User: The site on this target, an ABM domain-containing protein from Micrococcales, features an aspartate in a loop just beyond a helix. How does this 83-residue minibinder meet it?

Target: MKLQILNQTPHATGDNLSSLRKVSHTMIRTILTLQVAPERVRALLGFYETEKILQKSIDMSGAVAGEFAVSTDGSGTILVTALWPDRAAYDAWLANEFRAESNGRMAALLEDDAVGVGQSFEILHEVFGA

Starting binder: DILEELLEEVKEKKNSIAVLLSYFSKHGKKSDKIADGAIAVLKYLKEQGKKKKAKKRAAFLLNNQPAYFTEESKERIREVIKQ

Predicted starting complex, target first:
Amino acid sequence: MKLQILNQTPHATGDNLSSLRKVSHTMIRTILTLQVAPERVRALLGFYETEKILQKSIDMSGAVAGEFAVSTDGSGTILVTALWPDRAAYDAWLANEFRAESNGRMAALLEDDAVGVGQSFEILHEVFGA
Amino acid sequence: DILEELLEEVKEKKNSIAVLLSYFSKHGKKSDKIADGAIAVLKYLKEQGKKKKAKKRAAFLLNNQPAYFTEESKERIREVIKQ
Repeated sequence: MKLQILNQTPHATGDNLSSLRKVSHTMIRTILTLQVAPERVRALLGFYETEKILQKSIDMSGAVAGEFAVSTDGSGTILVTALWPDRAAYDAWLANEFRAESNGRMAALLEDDAVGVGQSFEILHEVFGA
Repeated sequence: DILEELLEEVKEKKNSIAVLLSYFSKHGKKSDKIADGAIAVLKYLKEQGKKKKAKKRAAFLLNNQPAYFTEESKERIREVIKQ
């Protein structure tokens, strides 16, 4: 079936989002929120850097990119984000034994509710600056 | 027995995540013992009137630590916190 050929008109409202998602294989962005006391942010960053958690998500499971970010409001809210080529890559990371062990060690060192519920999102629209 | 020891340690410590993960490290992933330990702790929290904490703990187990559980044991966990 040649469904993509039918969508050659640029900028039509609603550009067949379902068709685009089928053709492009939906990229996934994941977010894990961590809440720590502000003075503990540096130590937690150090844990991520020493264990190479983000790099291993790339090397072992095919993540495209990852970030460890802290809120600029000084609250100690942290976002750990990653970009994945598809849901299967993220599922492989969730099943990964190193991830389970390292995230477990991290969680055991923090307050009971410091580690949030991970979320995943389909990326439906992106714009890049020059 | 082993579950009773787990629950005693949970009662003594402030961080039940750390206790659970130590318990999990002693057993094979996706084993019945891991599922039973997780369920026992969740039920204990509910019995202590800590339903909100039990739900947060279950969310951590299911979303952060899914490698320890089969799909069947994940459903058991969801059922425990349903009420």

Advisor: All structures and outcomes here come from a prediction model, so real binding may differ. That aspartate is the target's D112. It forms salt bridges with the binder's K53 and R57 and a hydrogen bond with the backbone of binder S16. Binder helix 2 lies against the target's G104 and A108, helix 4 covers its V115 and V117, and the following binder loop reaches its L94, A95 and A100.

User: What happens with K29N, A59V and A67F together?

Advisor: This candidate is predicted to improve binding and becomes the parent. In the binder loop, A67 touches only target A95, whereas F67 also spreads over N96, E97 and A100. V59 keeps the contact with target V117, N29 gives up the one with E97, and binder Q65 loses its hydrogen bond to target A100. The ring's wider coverage plausibly helps, but the substitutions come together, so none can take the credit.

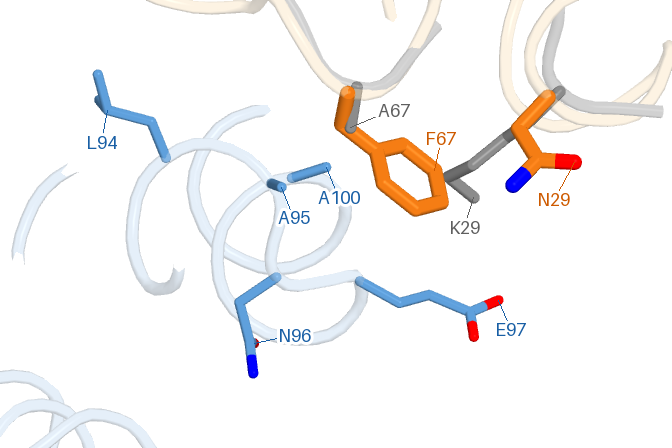
A67F and K29N are shown with target L94 to E97 and A100, with old side chains gray, new ones orange and target residues blue. Each close-up shows one of several predicted models, with close polar atoms joined by dashes; the text goes by what most predictions agree on, which may be fewer bonds.

User: What about N64R, in helix 4?

Advisor: By the model, it is far less likely to bind, so the parent stays. The backbone of N64 hydrogen-bonds to target R99, but with arginine the binder has no reliable placement. A long, positive side chain near the target's own arginine may be unwelcome.

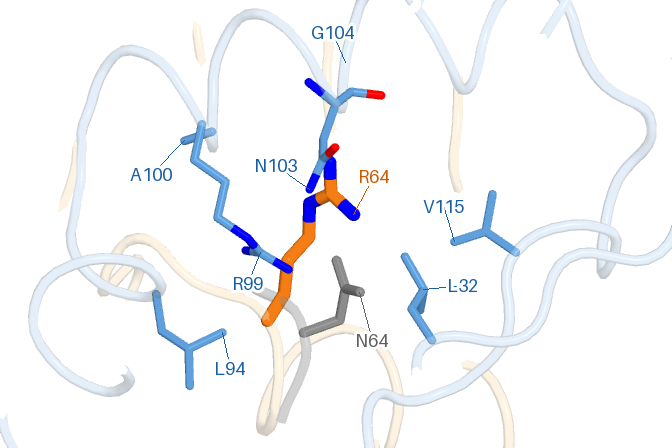
N64R is overlaid on the parent's pose, near target R99, A100 and N103.

User: And I17R, in helix 2?

Advisor: It is predicted to impair binding severely and is dropped. I17 hydrogen-bonds through its backbone to target D112, while the arginine candidate settles into no dependable pose. Opposite charges are apparently not enough, perhaps because binder K53 and R57 already serve this acidic loop.

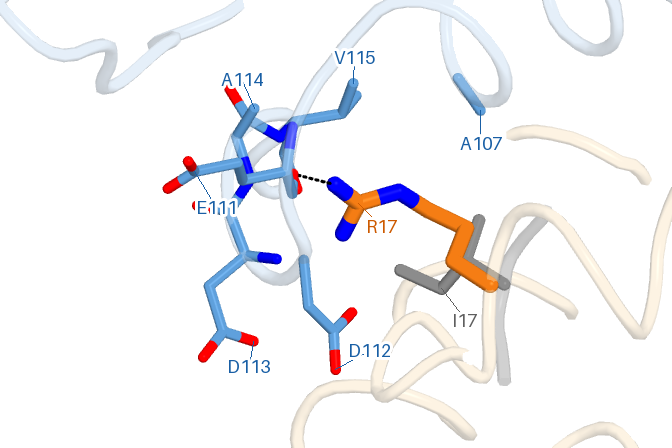
I17R is shown with target A107 and E111 to V115.

User: How does F67L fare?

Advisor: Predicted binding suffers greatly, and F67 stays. Leucine still touches target A95, E97 and A100 but loses N96, while binder N64 gains a hydrogen bond to target R99. A broad, flat ring may cover this surface better than a branched side chain.

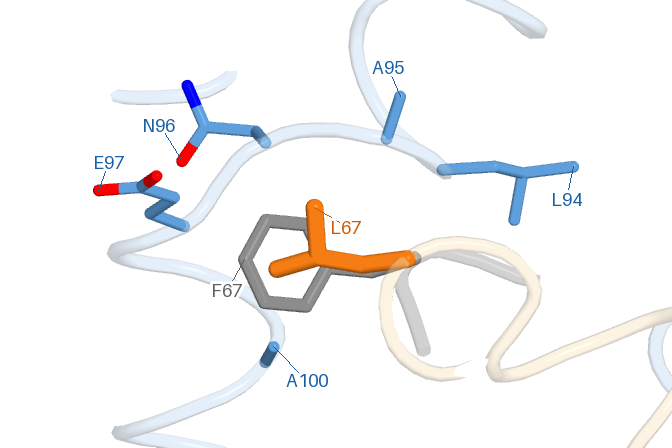
F67L is shown with target L94 to E97 and A100.

User: What does N15Q do, in the loop before helix 2?

Advisor: The model makes it much less likely to bind, so it is not kept. Both amides rest against target D112, but only asparagine hydrogen-bonds to the backbone of L110. Binder L21 also shifts from target G104 to A107. Glutamine's extra methylene probably carries the amide out of position.

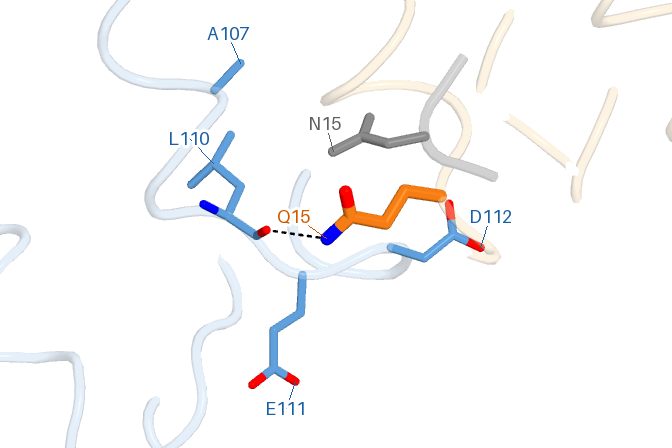
N15Q is shown with target A107 and L110 to D112.

User: What about I17K?

Advisor: Lysine is also predicted to impair binding sharply, leaving the parent unchanged. It makes a hydrogen bond to the backbone of target V115, but the backbone bond to D112 disappears. Taken with arginine, this suggests that a long, positive side chain suits position 17 poorly.

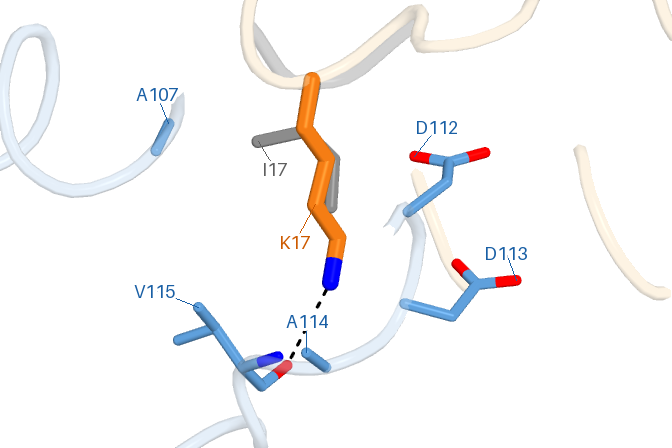
I17K is shown with target A107 and D112 to V115.

User: R57K keeps the charge in helix 4. What is the result?

Advisor: The candidate is far less likely to bind, by the model, and is set aside. R57 forms salt bridges with target D112 and D113, whereas lysine leaves the binder's placement uncertain. Arginine's broad guanidinium group may span neighboring carboxylates in a way that a single amino group cannot.

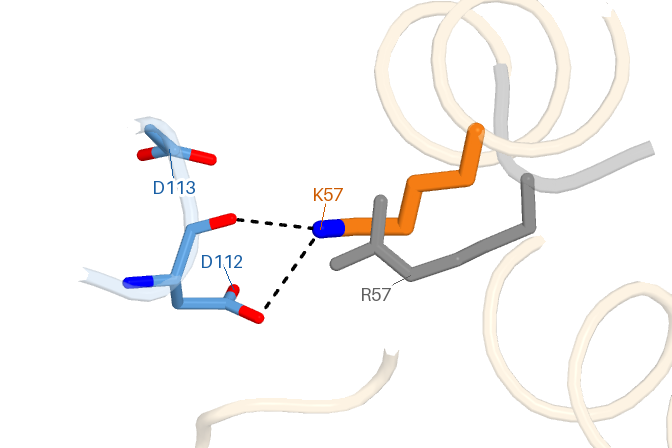
R57K is shown with target D112 and D113.

User: And P66V, in the loop after helix 4?

Advisor: A large loss of binding is predicted, so proline stays. P66 sits against target L94, and with valine no trustworthy complex emerges. Both are nonpolar, so the difference may lie in how proline restrains the loop that carries binder F67.

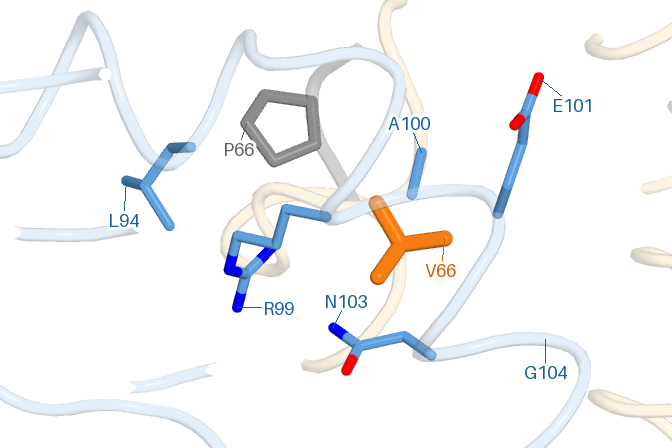
P66V is overlaid on the parent's pose, near target L94, R99 and A100.

User: What comes of R57L, F60Y and Q65A together?

Advisor: They are predicted to impair binding heavily, and none is kept. In the parent, R57 pairs with the target aspartates, F60 lies against target V115, and Q65 only grazes the target helix. The candidate cannot be placed with confidence. Removing the charge at 57 is a plausible cause, given the sensitivity to lysine there, but the effects cannot be separated.

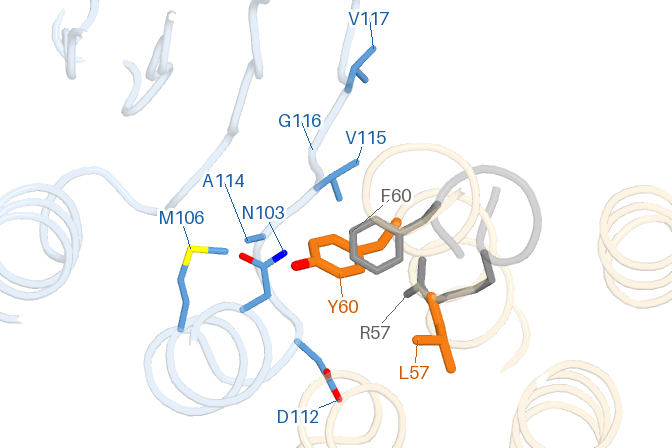
F60Y and R57L are shown with target residues including D112, V115 and V117.

User: How about V59M, N63K and Q65F?

Advisor: By the model, this combination is much less likely to bind, and the parent stands. V59 and N63 both touch target V117 from helix 4, while Q65 brushes R99, A100 and N103. The candidate has no reliable pose. Larger side chains could crowd this face, though no single substitution can be blamed.

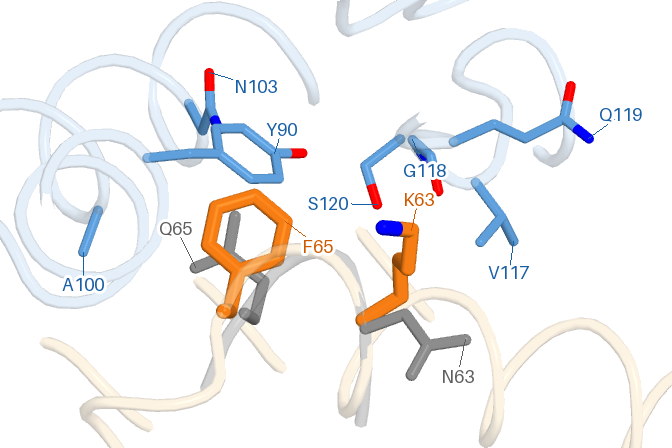
N63K and Q65F are overlaid on the parent's pose, near target A100, N103 and V117 to S120.

User: What does F67P do?

Advisor: It is predicted to impair binding drastically and is discarded. The phenylalanine covers target A95, N96, E97 and A100, while proline leaves the docking unresolved. Like leucine, it lacks the aromatic surface, and it may also distort the binder loop.

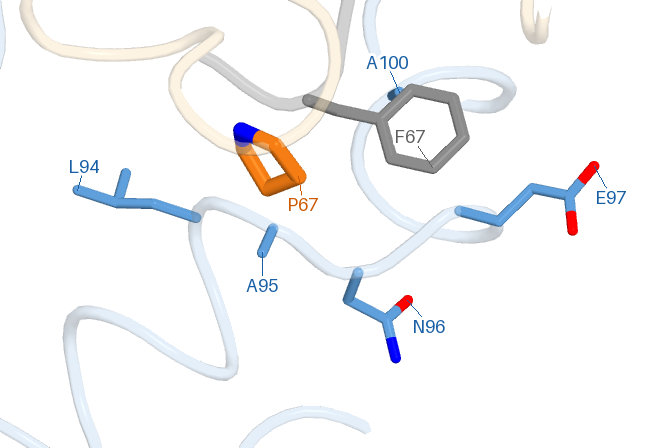
F67P is shown with target L94 to E97 and A100.

User: And A18G, in helix 2?

Advisor: The model rates it less likely to bind, so alanine remains. A18 rests on target A107, whereas glycine scarcely reaches A107 or A108. Losing the methyl group probably loosens a close fit, and glycine also tends to destabilize helices.

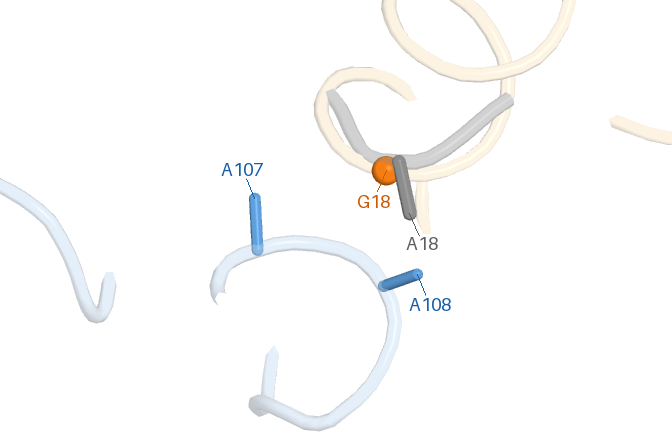
A18G is shown with target A107 and A108.

User: What about L21M, a turn further along?

Advisor: This is predicted to improve binding greatly and becomes the new parent. Methionine lies over target G104, as leucine does. Elsewhere, binder I17 and F60 gain contact with target A107, and binder N63 hydrogen-bonds to the backbone of target G118. Glycine leaves the target's helix backbone exposed, and a flexible, unbranched side chain may settle there more easily, letting its neighbors close in.

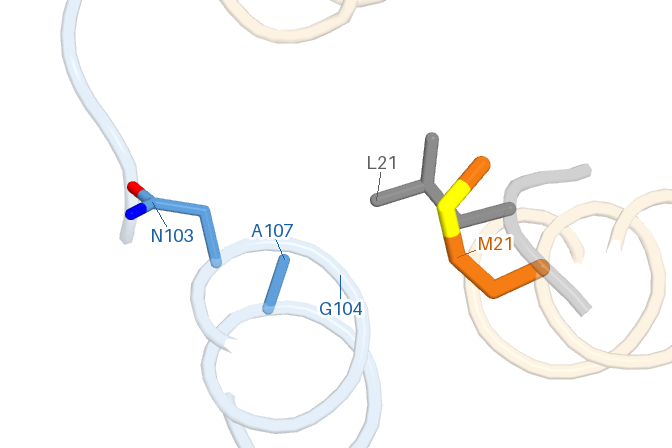
L21M is shown with target N103, G104 and A107.

User: How does N63R fare on that parent?

Advisor: It is far less likely to bind, by the model, and N63 is retained. Arginine keeps the contact with target V117 but loses the hydrogen bond to G118. A long, charged side chain may sit poorly beside the valine, although the contacts alone hardly explain so large an effect.

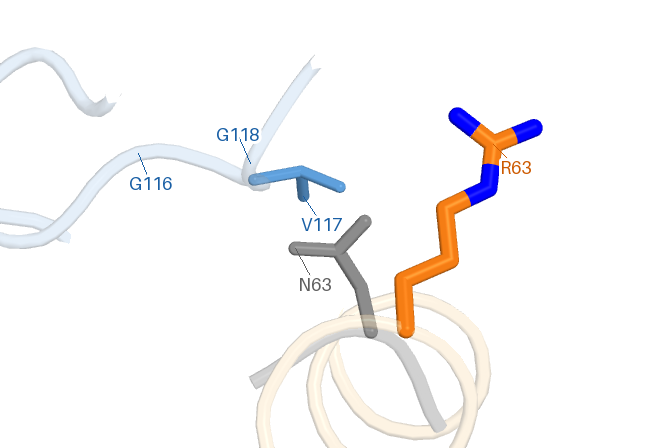
N63R is shown with target G116 to G118.

User: What happens with I17Q?

Advisor: Glutamine is predicted to improve binding, and this candidate takes over as parent. Like isoleucine it touches target A107, but it also contacts D113, hydrogen-bonds to the backbone of D113, A114 and V115, and bonds through its own backbone to D112. Binder N15 and S16 gain hydrogen bonds too, while binder V59, F60 and N63 give up contacts with target V117, A107 and G118, respectively. A neutral amide can both donate and accept hydrogen bonds, which may suit this loop's backbone better than isoleucine, lysine or arginine does.

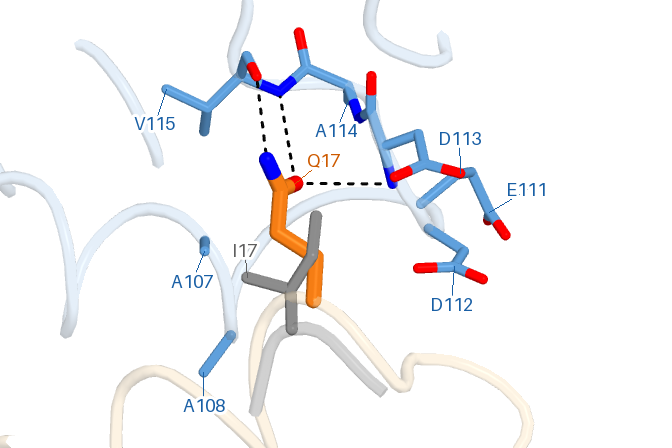
I17Q is shown with target A107, A108 and E111 to V115.

User: And A18N?

Advisor: Predicted binding falls steeply, so the parent is unchanged. A18 now fits against target A107 and A108, and asparagine leaves the binder without a credible pose. Alongside the glycine result, this suggests that the spot favors a methyl group over either a gap or a larger polar group.

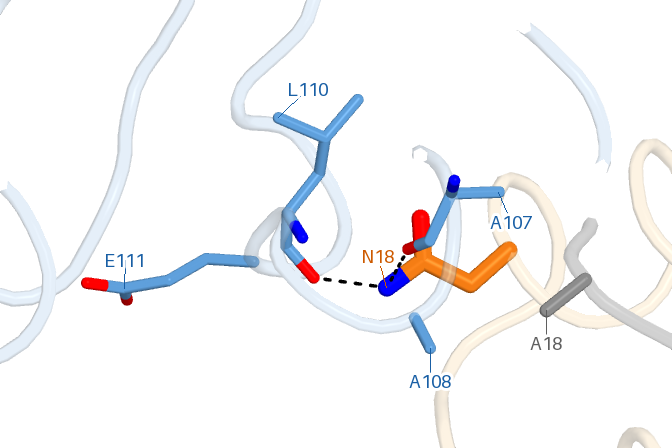
A18N is shown with target A107, A108, L110 and E111.

User: What if A18N comes with S22R and F67P?

Advisor: The model finds that candidate much less likely to bind, and it is not carried forward. The parent's A18 and F67 both touch the target, while its S22, in helix 2, makes no lasting contact. The candidate's placement is uncertain. A18N and F67P are each unfavorable alone, so little can be learned about S22R.

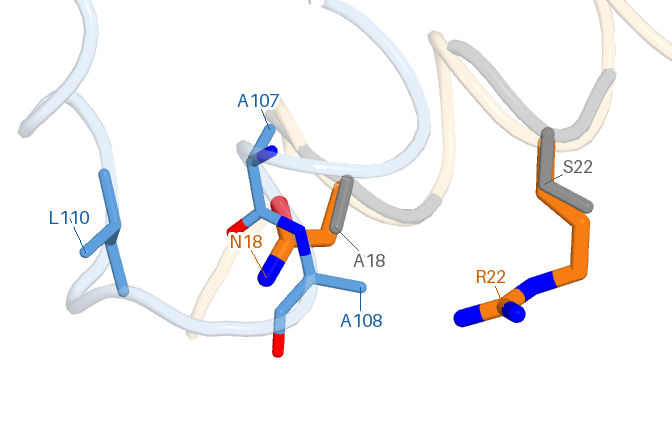
A18N and S22R are overlaid on the parent's pose, near target A107, A108 and L110.

User: What about N15Q, A18N and N29K together?

Advisor: They are predicted to impair binding, and the parent stays. Q15 loses the hydrogen bonds to the backbone of target A107 and L110. N18 gives up target A108 but hydrogen-bonds to L110 and D112, while binder Q17 loses its contacts with target A107 and D113. K29, unlike N29, forms a salt bridge with target E97. The loss is milder than with A18N alone, possibly because N18 takes over part of N15's role or because the salt bridge helps.

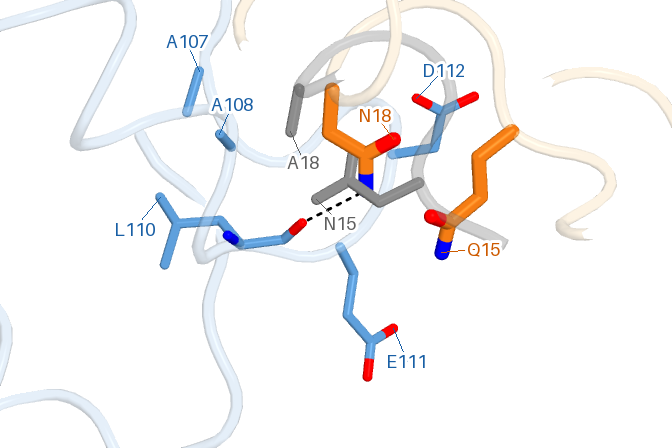
A18N and N15Q are shown with target A107, A108 and L110 to D112.

User: Which design comes out best overall?

Advisor: The one carrying I17Q, L21M, K29N, A59V and A67F. By the model it is far more likely to bind than the starting design, and its interface is predicted with confidence.

Final binder: DILEELLEEVKEKKNSQAVLMSYFSKHGNKSDKIADGAIAVLKYLKEQGKKKKAKKRAVFLLNNQPFYFTEESKERIREVIKQ

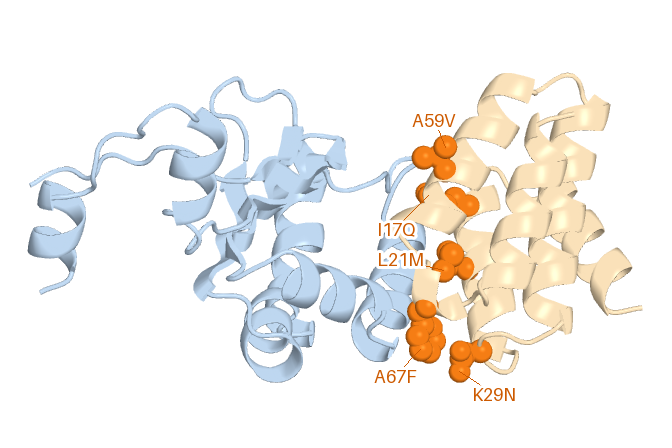
The final complex is shown with the target pale blue, the binder pale orange and the side chains that differ from the start as orange spheres.

User: So what does this target want from a binder?

Advisor: The predictions favor neutral amides along the backbone of the target's acidic loop: asparagine at binder position 15 for A107 and L110, and glutamine at 17 for D113 to V115. Target D112 and D113 pair with binder K53 and R57, with arginine preferred over lysine at 57.

Against the target helix, the model favors alanine at binder position 18, facing A107 and A108, and methionine at 21, over G104. Further along, it favors proline at 66 against target L94 and phenylalanine at 67 across A95, E97 and A100. Binder F60 covers target V115, though it is never varied alone, while binder N63 and N64 meet target V117 and R99.

The predictions argue against lysine or arginine at 17, arginine at 63 or 64, a longer amide at 15, glycine or asparagine at 18, valine at 66, and leucine or proline at 67. Even beside an acidic loop, they favor a precise fit over added positive charge.